# Substitutions in a minibinder against a bacterial GIY-YIG domain-containing protein

The target was a bacterial GIY-YIG domain-containing protein, with the sequence: MSESRGCWYIYLIRCGDGSLYTGITTDVSRRLAEHRDTDGKGKGAKSLRGKQPLTIAFSTTVGSRSAALKIEYAIKQLGKADKEALLSQQLDLDTLKSLSQSDE

The starting design was a 66-residue minibinder: NQAAIIRTQEQIIMTWIGIRLRERALREGTARKKFGVSATRLRRIVRRLKRRLRNLAKRAVRLELQ

The site was largely hydrophobic. Binder helix 1 ran from target strand residues T61 and V62, across target I71, A74, I75 and L78, to the acidic target residue D82. Binder helix 3 lay against a target helix bearing L93, L96, K97, L99 and S100.

All structures here were predicted, and each binding outcome was computed from them rather than measured. Every variant was compared with its parent, the best design up to that point. Residues belong to the binder unless identified as the target's.

## 1. Q9S, I13M and A60V

In the starting design, Q9 grazed target T60 and T61, I13 packed against target I10 and I71, and A60 just reached target L96. Predicted affinity fell when the three were replaced together, so the starting design remained the parent.

M13 kept the same partners, V60 rested on target L96, and S9 brushed target L91. The contacts did not explain the decline.

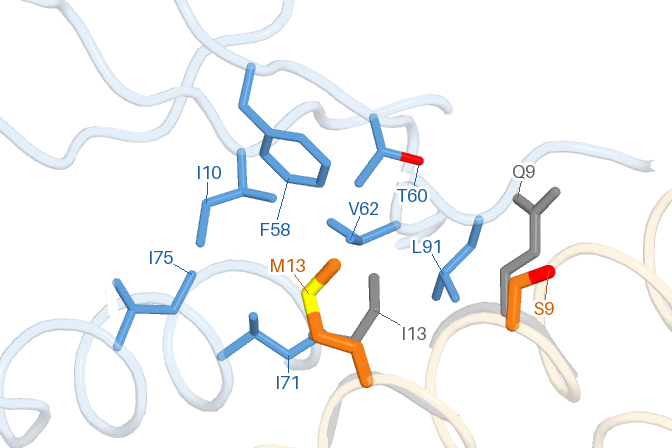
I13M and Q9S near target I10, I71 and L91, with old side chains in gray, new ones in orange and target residues in blue. Only one of the repeated predictions is pictured each time, with dashes for its possible hydrogen bonds; the text goes by what most predictions agree on, which may be fewer bonds.

## 2. Q9D and I13Y

This variant put aspartate in place of Q9, near target T60 and T61, and tyrosine in place of I13, which lay on target I10 and I71. The pair was predicted to destabilize the complex severely.

The binder could not be placed reliably. An aromatic ring may have been too bulky at position 13, or a carboxylate unwelcome at position 9.

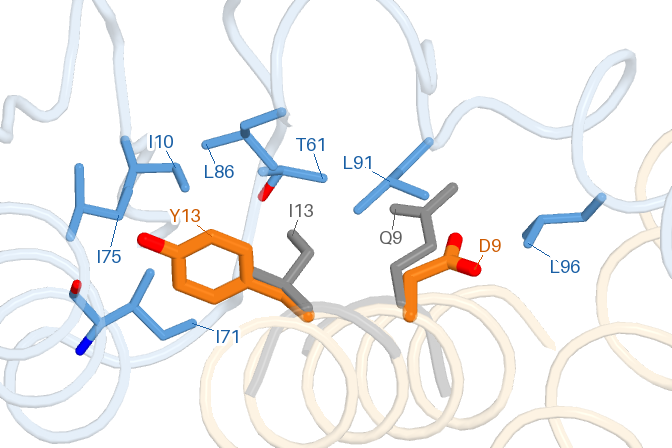
I13Y and Q9D laid onto the parent's pose, near target I10, T61, I71 and L91.

## 3. L21S and R54Q

L21 sat against target Q77 and L78, while R54 skimmed target L99, S100, S102 and D103. Substituting both was predicted to be harmful.

Q54 hydrogen-bonded to target S102, but S21 made no lasting contact and I17 lost target I75. The polar gain probably failed to repay the lost hydrophobic packing, since exposed hydrogen bonds must compete with water.

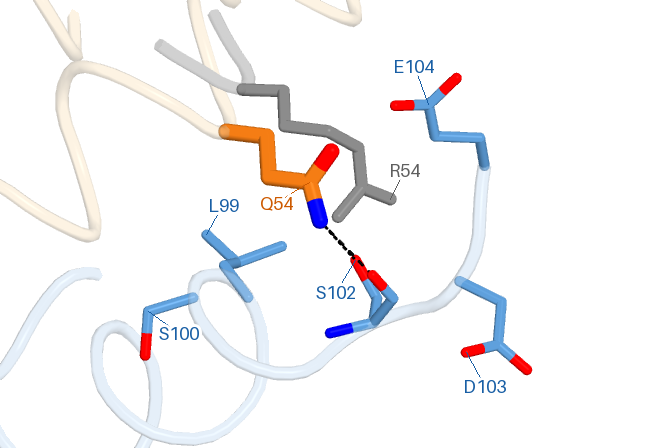
R54Q beside target L99, S100, S102, D103 and E104.

## 4. M14E, I17M and A57W

All three original residues met nonpolar surface: M14 at target I71 and A74, I17 at target A74, I75 and L78, and A57 at target L96, L99 and S100. Predicted affinity fell sharply.

No trustworthy arrangement of the complex emerged. Burying a charge at position 14 and forcing tryptophan into an alanine's space were both plausible causes.

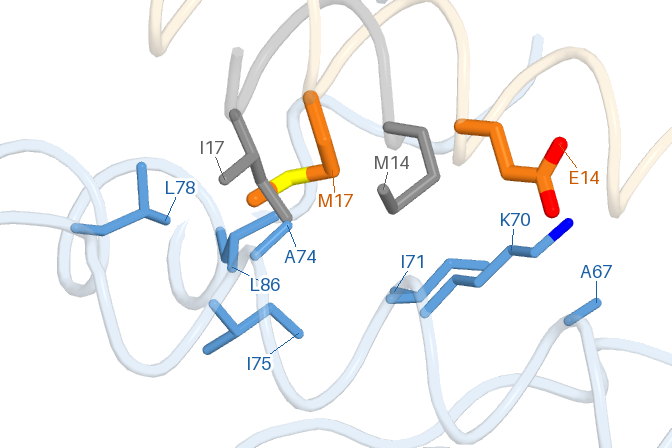
I17M and M14E among target I71, A74, I75 and L78.

## 5. Q9E and A57G

Q9 had only glancing contact with target T60 and T61, whereas the A57 methyl group nestled among target L96, L99 and S100. The two substitutions were predicted to be very harmful.

E9 found no steady partner, and G57 only grazed target S100. Glycine removes packing surface and tends to weaken helices, which may have mattered, although the acid at position 9 could also have contributed.

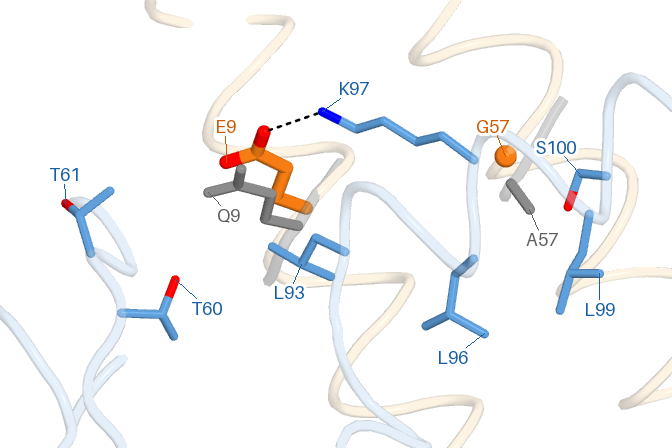
A57G and Q9E with target T60, T61, L96, L99 and S100.

## 6. Q9E, R24W and R54Y

These substitutions altered the rim, where Q9 lightly met target T60 and T61, R24 target Q77 to G79, and R54 the region around target S100. Together they were predicted to destabilize the complex greatly.

The binding mode was too uncertain to assign contacts. Possible causes included the two bulky rings and the marked drop in positive charge near target D82, D103 and E104.

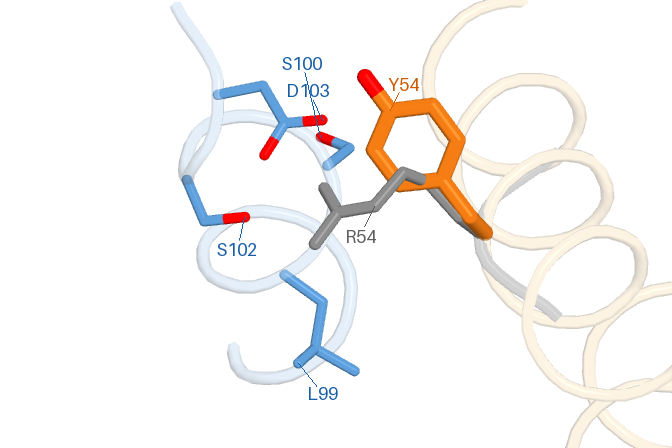
R54Y superimposed on the parent's pose, beside target L99, S100, S102 and D103.

## 7. R20N, L21F and V61D

R20 formed a salt bridge with target D82, L21 contacted target Q77 and L78, and V61 leaned on target L96 and K97. A steep fall in predicted affinity followed their replacement.

The model did not settle on a dependable placement. The variant had removed a charge partner and put an acid where valine met leucine, and either could have been costly.

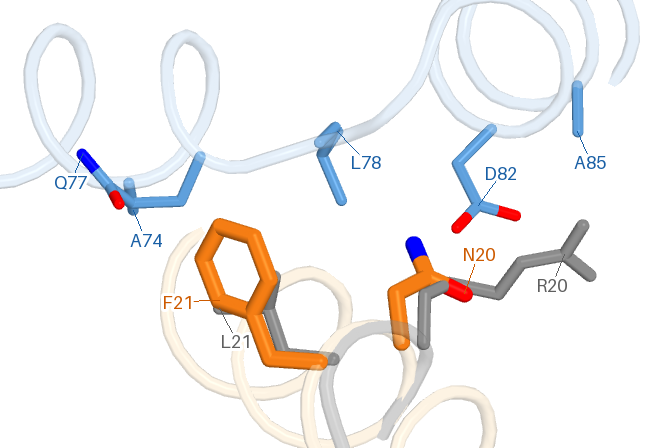
L21F and R20N laid onto the parent's pose, near target Q77, L78 and D82.

## 8. I6L and R20N

In the parent, I6 covered target T61 and V62, and R20 paired with target D82. This combination was predicted to be strongly harmful.

The binder shifted, with L6 meeting target G63 and N20 meeting target L86. R24 took over the salt bridge, but I17 lost target A74 and L78, and L21 lost target Q77. The original residues may therefore have helped hold helix 1 in register.

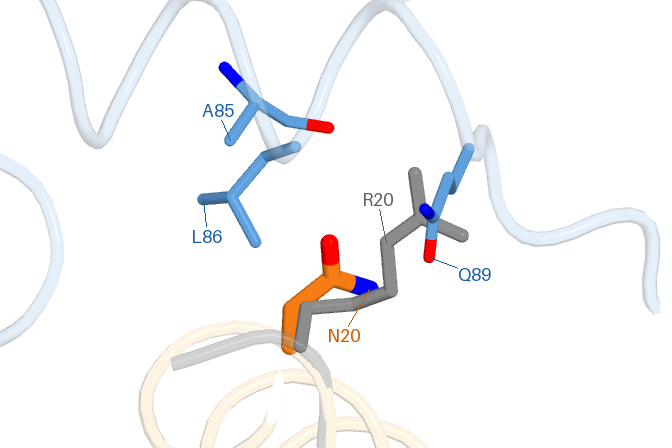
R20N near target A85, L86 and Q89, with the parent laid onto the variant's pose.

## 9. E10I

E10 lay against target A67 and I71, both nonpolar. With isoleucine in its place, predicted affinity fell.

The new side chain packed against target V62 and I71 but left target A67. Added hydrophobicity was evidently not enough, perhaps because the branched shape fitted poorly.

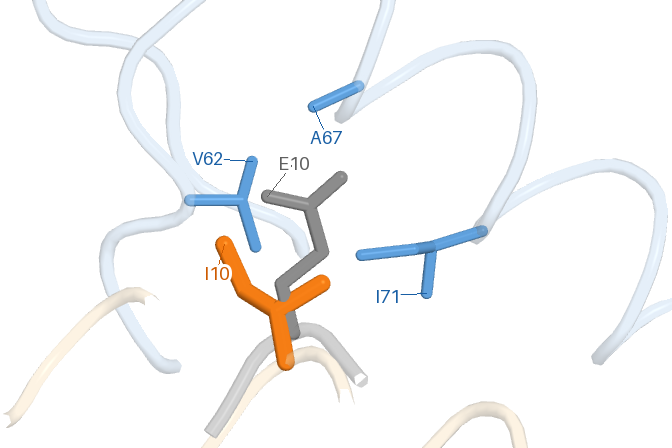
E10I with target V62, A67 and I71.

## 10. I12D, R20L and R54A

I12 rested on target L96, R20 bridged to target D82, and R54 lay loosely near target S100. Replacing them was predicted to destabilize the complex severely.

No reliable contacts could be read. An acid facing leucine and the removal of the salt-bridging arginine were both likely liabilities, but their effects could not be separated.

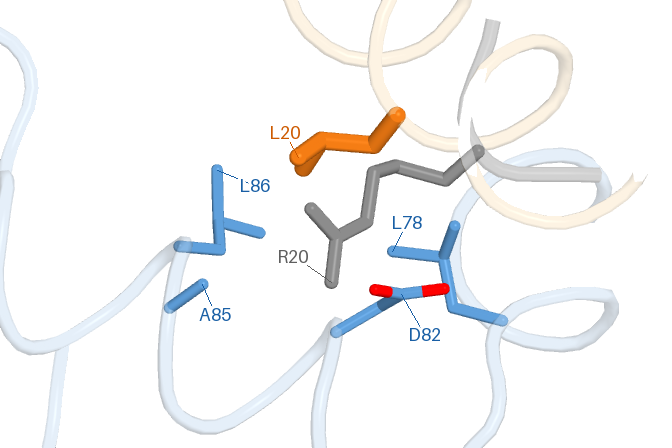
R20L with target L78, D82, A85 and L86.

## 11. R20L, K58R and E64D

Besides R20, the partner of target D82, this variant changed K58 on target S100 and E64 on target L93. Predicted affinity fell a long way.

L20 packed against target L78 and L86, R58 hydrogen-bonded to the target S100 backbone, and the shorter D64 scarcely reached target L93. R24 and R27 paired with target D82, while W16 lost target A85 and I17 lost target L78. As in variant 8, relocating the salt bridge seemed to come at the expense of central packing.

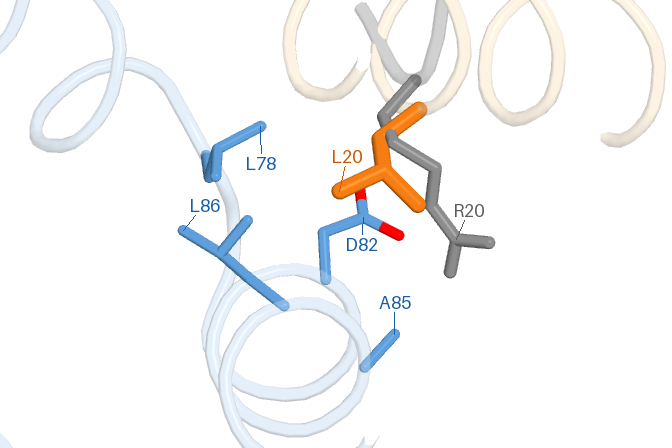
R20L beside target L78, D82, A85 and L86.

## 12. Q9K

Lysine alone replaced Q9, which had made only faint contact with target T60 and T61. Predicted affinity rose, and this variant became the parent.

K9 packed against target L91 and hydrogen-bonded to its backbone, while R54 settled onto target S100. Lysine probably suited the position because its methylene chain could lie along leucine while its amine reached a carbonyl.

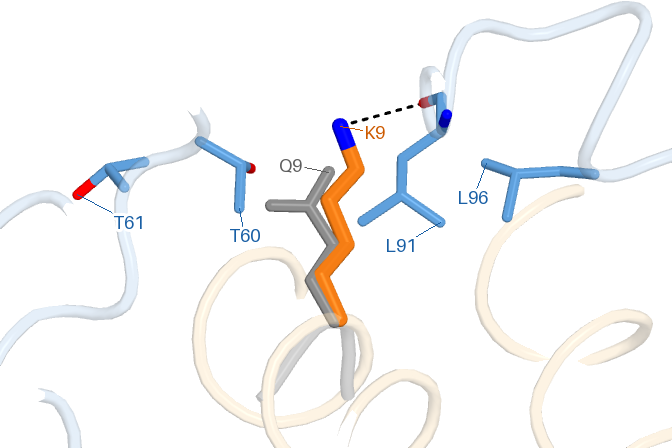
Q9K with target T60, T61, L91 and L96.

## 13. M14Y and E64L

In the new parent, M14 contacted target I71 and A74, and E64 only brushed target L93 and L96. The substitutions were predicted to stabilize the complex, and both were carried forward with K9.

Y14 lay on target I71 and L64 on target L93. Elsewhere, E10 gained a hydrogen bond to the target G63 backbone, and I12 met target L91. Better nonpolar coverage was a likely reason, though neither substitution could be credited alone.

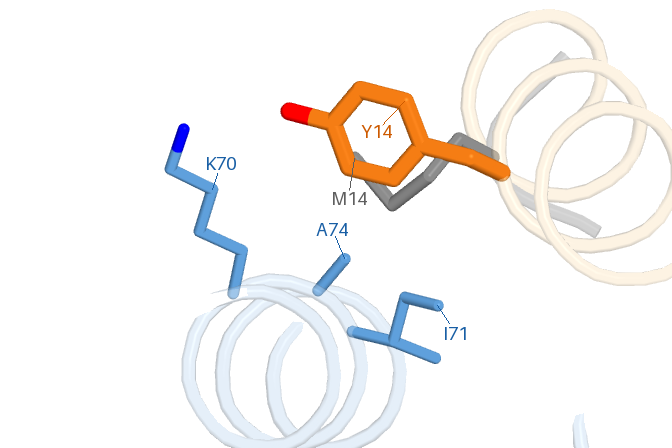
M14Y beside target K70, I71 and A74.

## 14. K9Q, A57Y and L65E

K9 engaged target L91, A57 sat against target L99 and S100, and L65 touched target L93. Changing all three was predicted to be harmful, and the parent was retained.

Q9 hydrogen-bonded to target T60 and the target L91 backbone, Y57 reached target L91 and L96, and E65 had no stable partner. K58 lost target S100 and A60 lost target L96, suggesting that tyrosine had displaced helix 3.

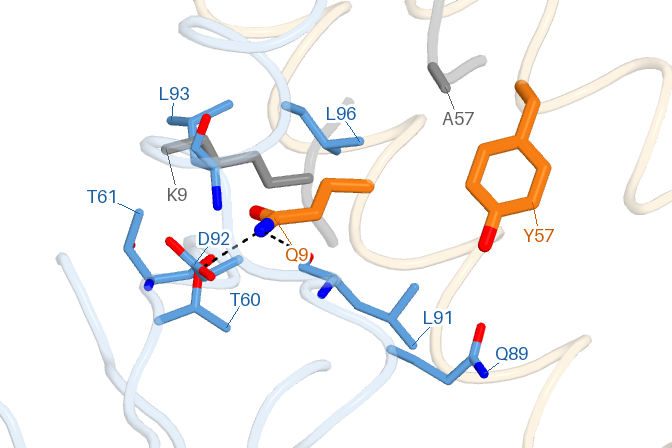
K9Q and A57Y among target T60, L91, D92 and L96.

## 15. L65E

Here the only residue changed was L65, which packed against target L93. The substitution was predicted to be harmless but offered no clear gain, so it was not kept.

E65 formed a salt bridge with target K97, apparently an even trade for the lost packing. This pointed to K9Q, A57Y or both as the likelier cause of the decline in variant 14.

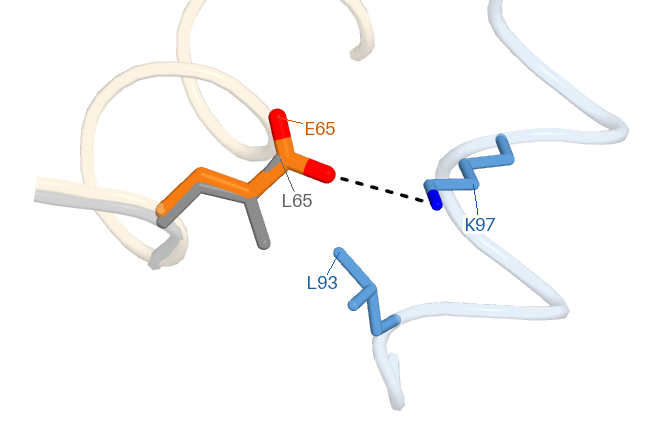
L65E with target L93 and K97.

## 16. E10R, R20V and R24H

E10 contacted target V62 and A67 and hydrogen-bonded to the target G63 backbone. R20 paired with target D82, and R24 skirted target Q77 to G79. On their replacement, predicted affinity fell steeply.

R10 hydrogen-bonded to the target V62 backbone and packed against target V62, A67 and I71. V20 touched target L78 and D82 but could not complement the charge, and H24 hardly reached it. The missing salt bridge was a probable contributor.

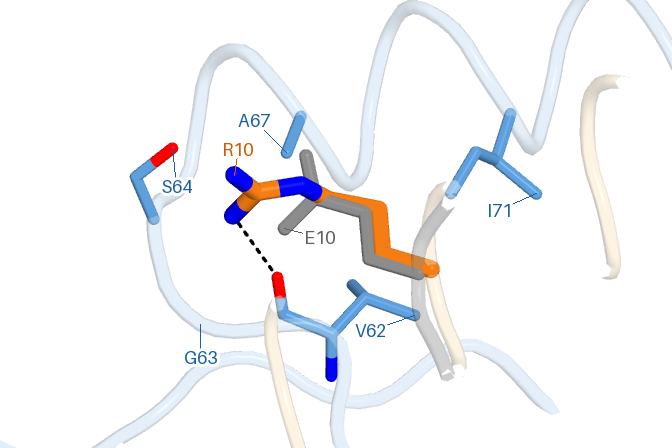
E10R near target V62, G63, A67 and I71.

## 17. I13M, Y14I and L65V

In this parent, I13 lay on target L91, Y14 on target I71 and L65 on target L93. The three substitutions were predicted to destabilize the complex greatly.

I14 and V65 kept those partners, but M13 turned to target F58, T60 and I71, and I17 lost target I75. Since all the new residues were hydrophobic, shape probably mattered. I13M had also accompanied a decline in variant 1, though it was not isolated in either case.

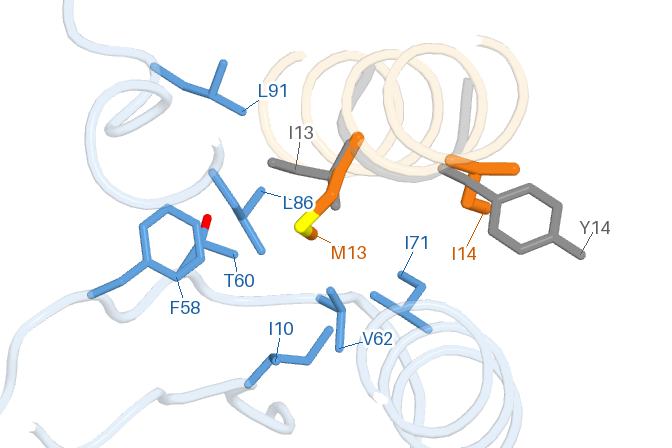
I13M and Y14I among target F58, T60, I71 and L91.

## 18. E10S, I17V and V61I

E10 met target V62, G63 and A67; I17 met target A74, I75 and L78; and V61 met target L93, L96 and K97. The set was predicted to be helpful, and all three substitutions were kept.

S10 rested on target V62, while V17 and I61 preserved their predecessors' partners. Y14 gained target A74 and A57 gained target L96, although L64 and L65 left target L93. Trimming helix 1 while enlarging a side chain on helix 3 may have seated the binder better, but the individual contributions remained unknown.

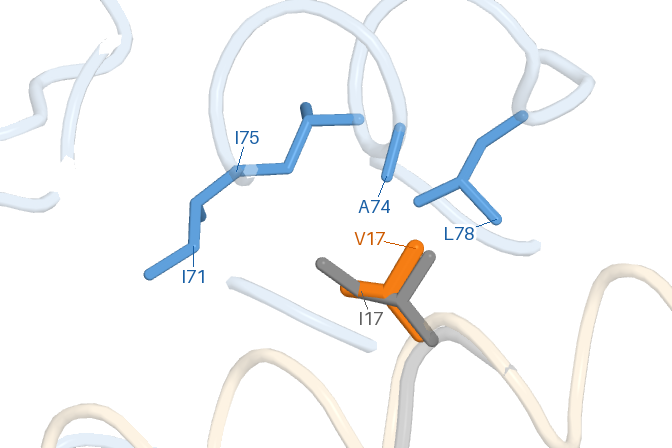
I17V with target I71, A74, I75 and L78.

## The final design and what the target favored

Variant 18 was the best design overall. It carried Q9K, E10S, M14Y, I17V, V61I and E64L, and its predicted affinity was far above that of the start, with a confidently modelled interface.

Its sequence was: NQAAIIRTKSQIIYTWVGIRLRERALREGTARKKFGVSATRLRRIVRRLKRRLRNLAKRAIRLLLQ

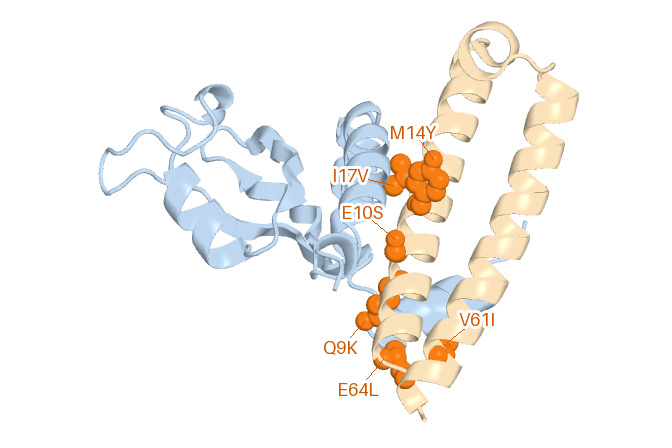
The final complex, with the target in pale blue, the binder in pale orange and side chains that differ from the start as orange spheres.

The predictions favored a closely fitted hydrophobic face on helix 1. I6 covered target T61 and V62, while I12 and I13 joined K9 around target L91. Y14, V17 and L21 followed the target surface from K70 to L78, and W16 lay on target A85, L86 and Q89. On helix 3, small A57 and A60 and aliphatic I61 surrounded target L96.

Among polar residues, the predictions favored lysine at position 9, the only substitution shown to raise predicted affinity by itself, and arginine at position 20, opposite target D82. Every variant lacking R20 fared far worse, although each carried other changes. At the rim, R24 and R54 hydrogen-bonded to the target backbone and K50 paired with target E104. Position 10 accommodated serine, and position 65 accepted leucine or glutamate.

The predictions disfavored isoleucine at position 10. On the weaker evidence of combined substitutions, they also argued against acids at positions 9, 12, 14 and 61, methionine or tyrosine at 13, replacement of L21, and glycine or a large aromatic residue at 57.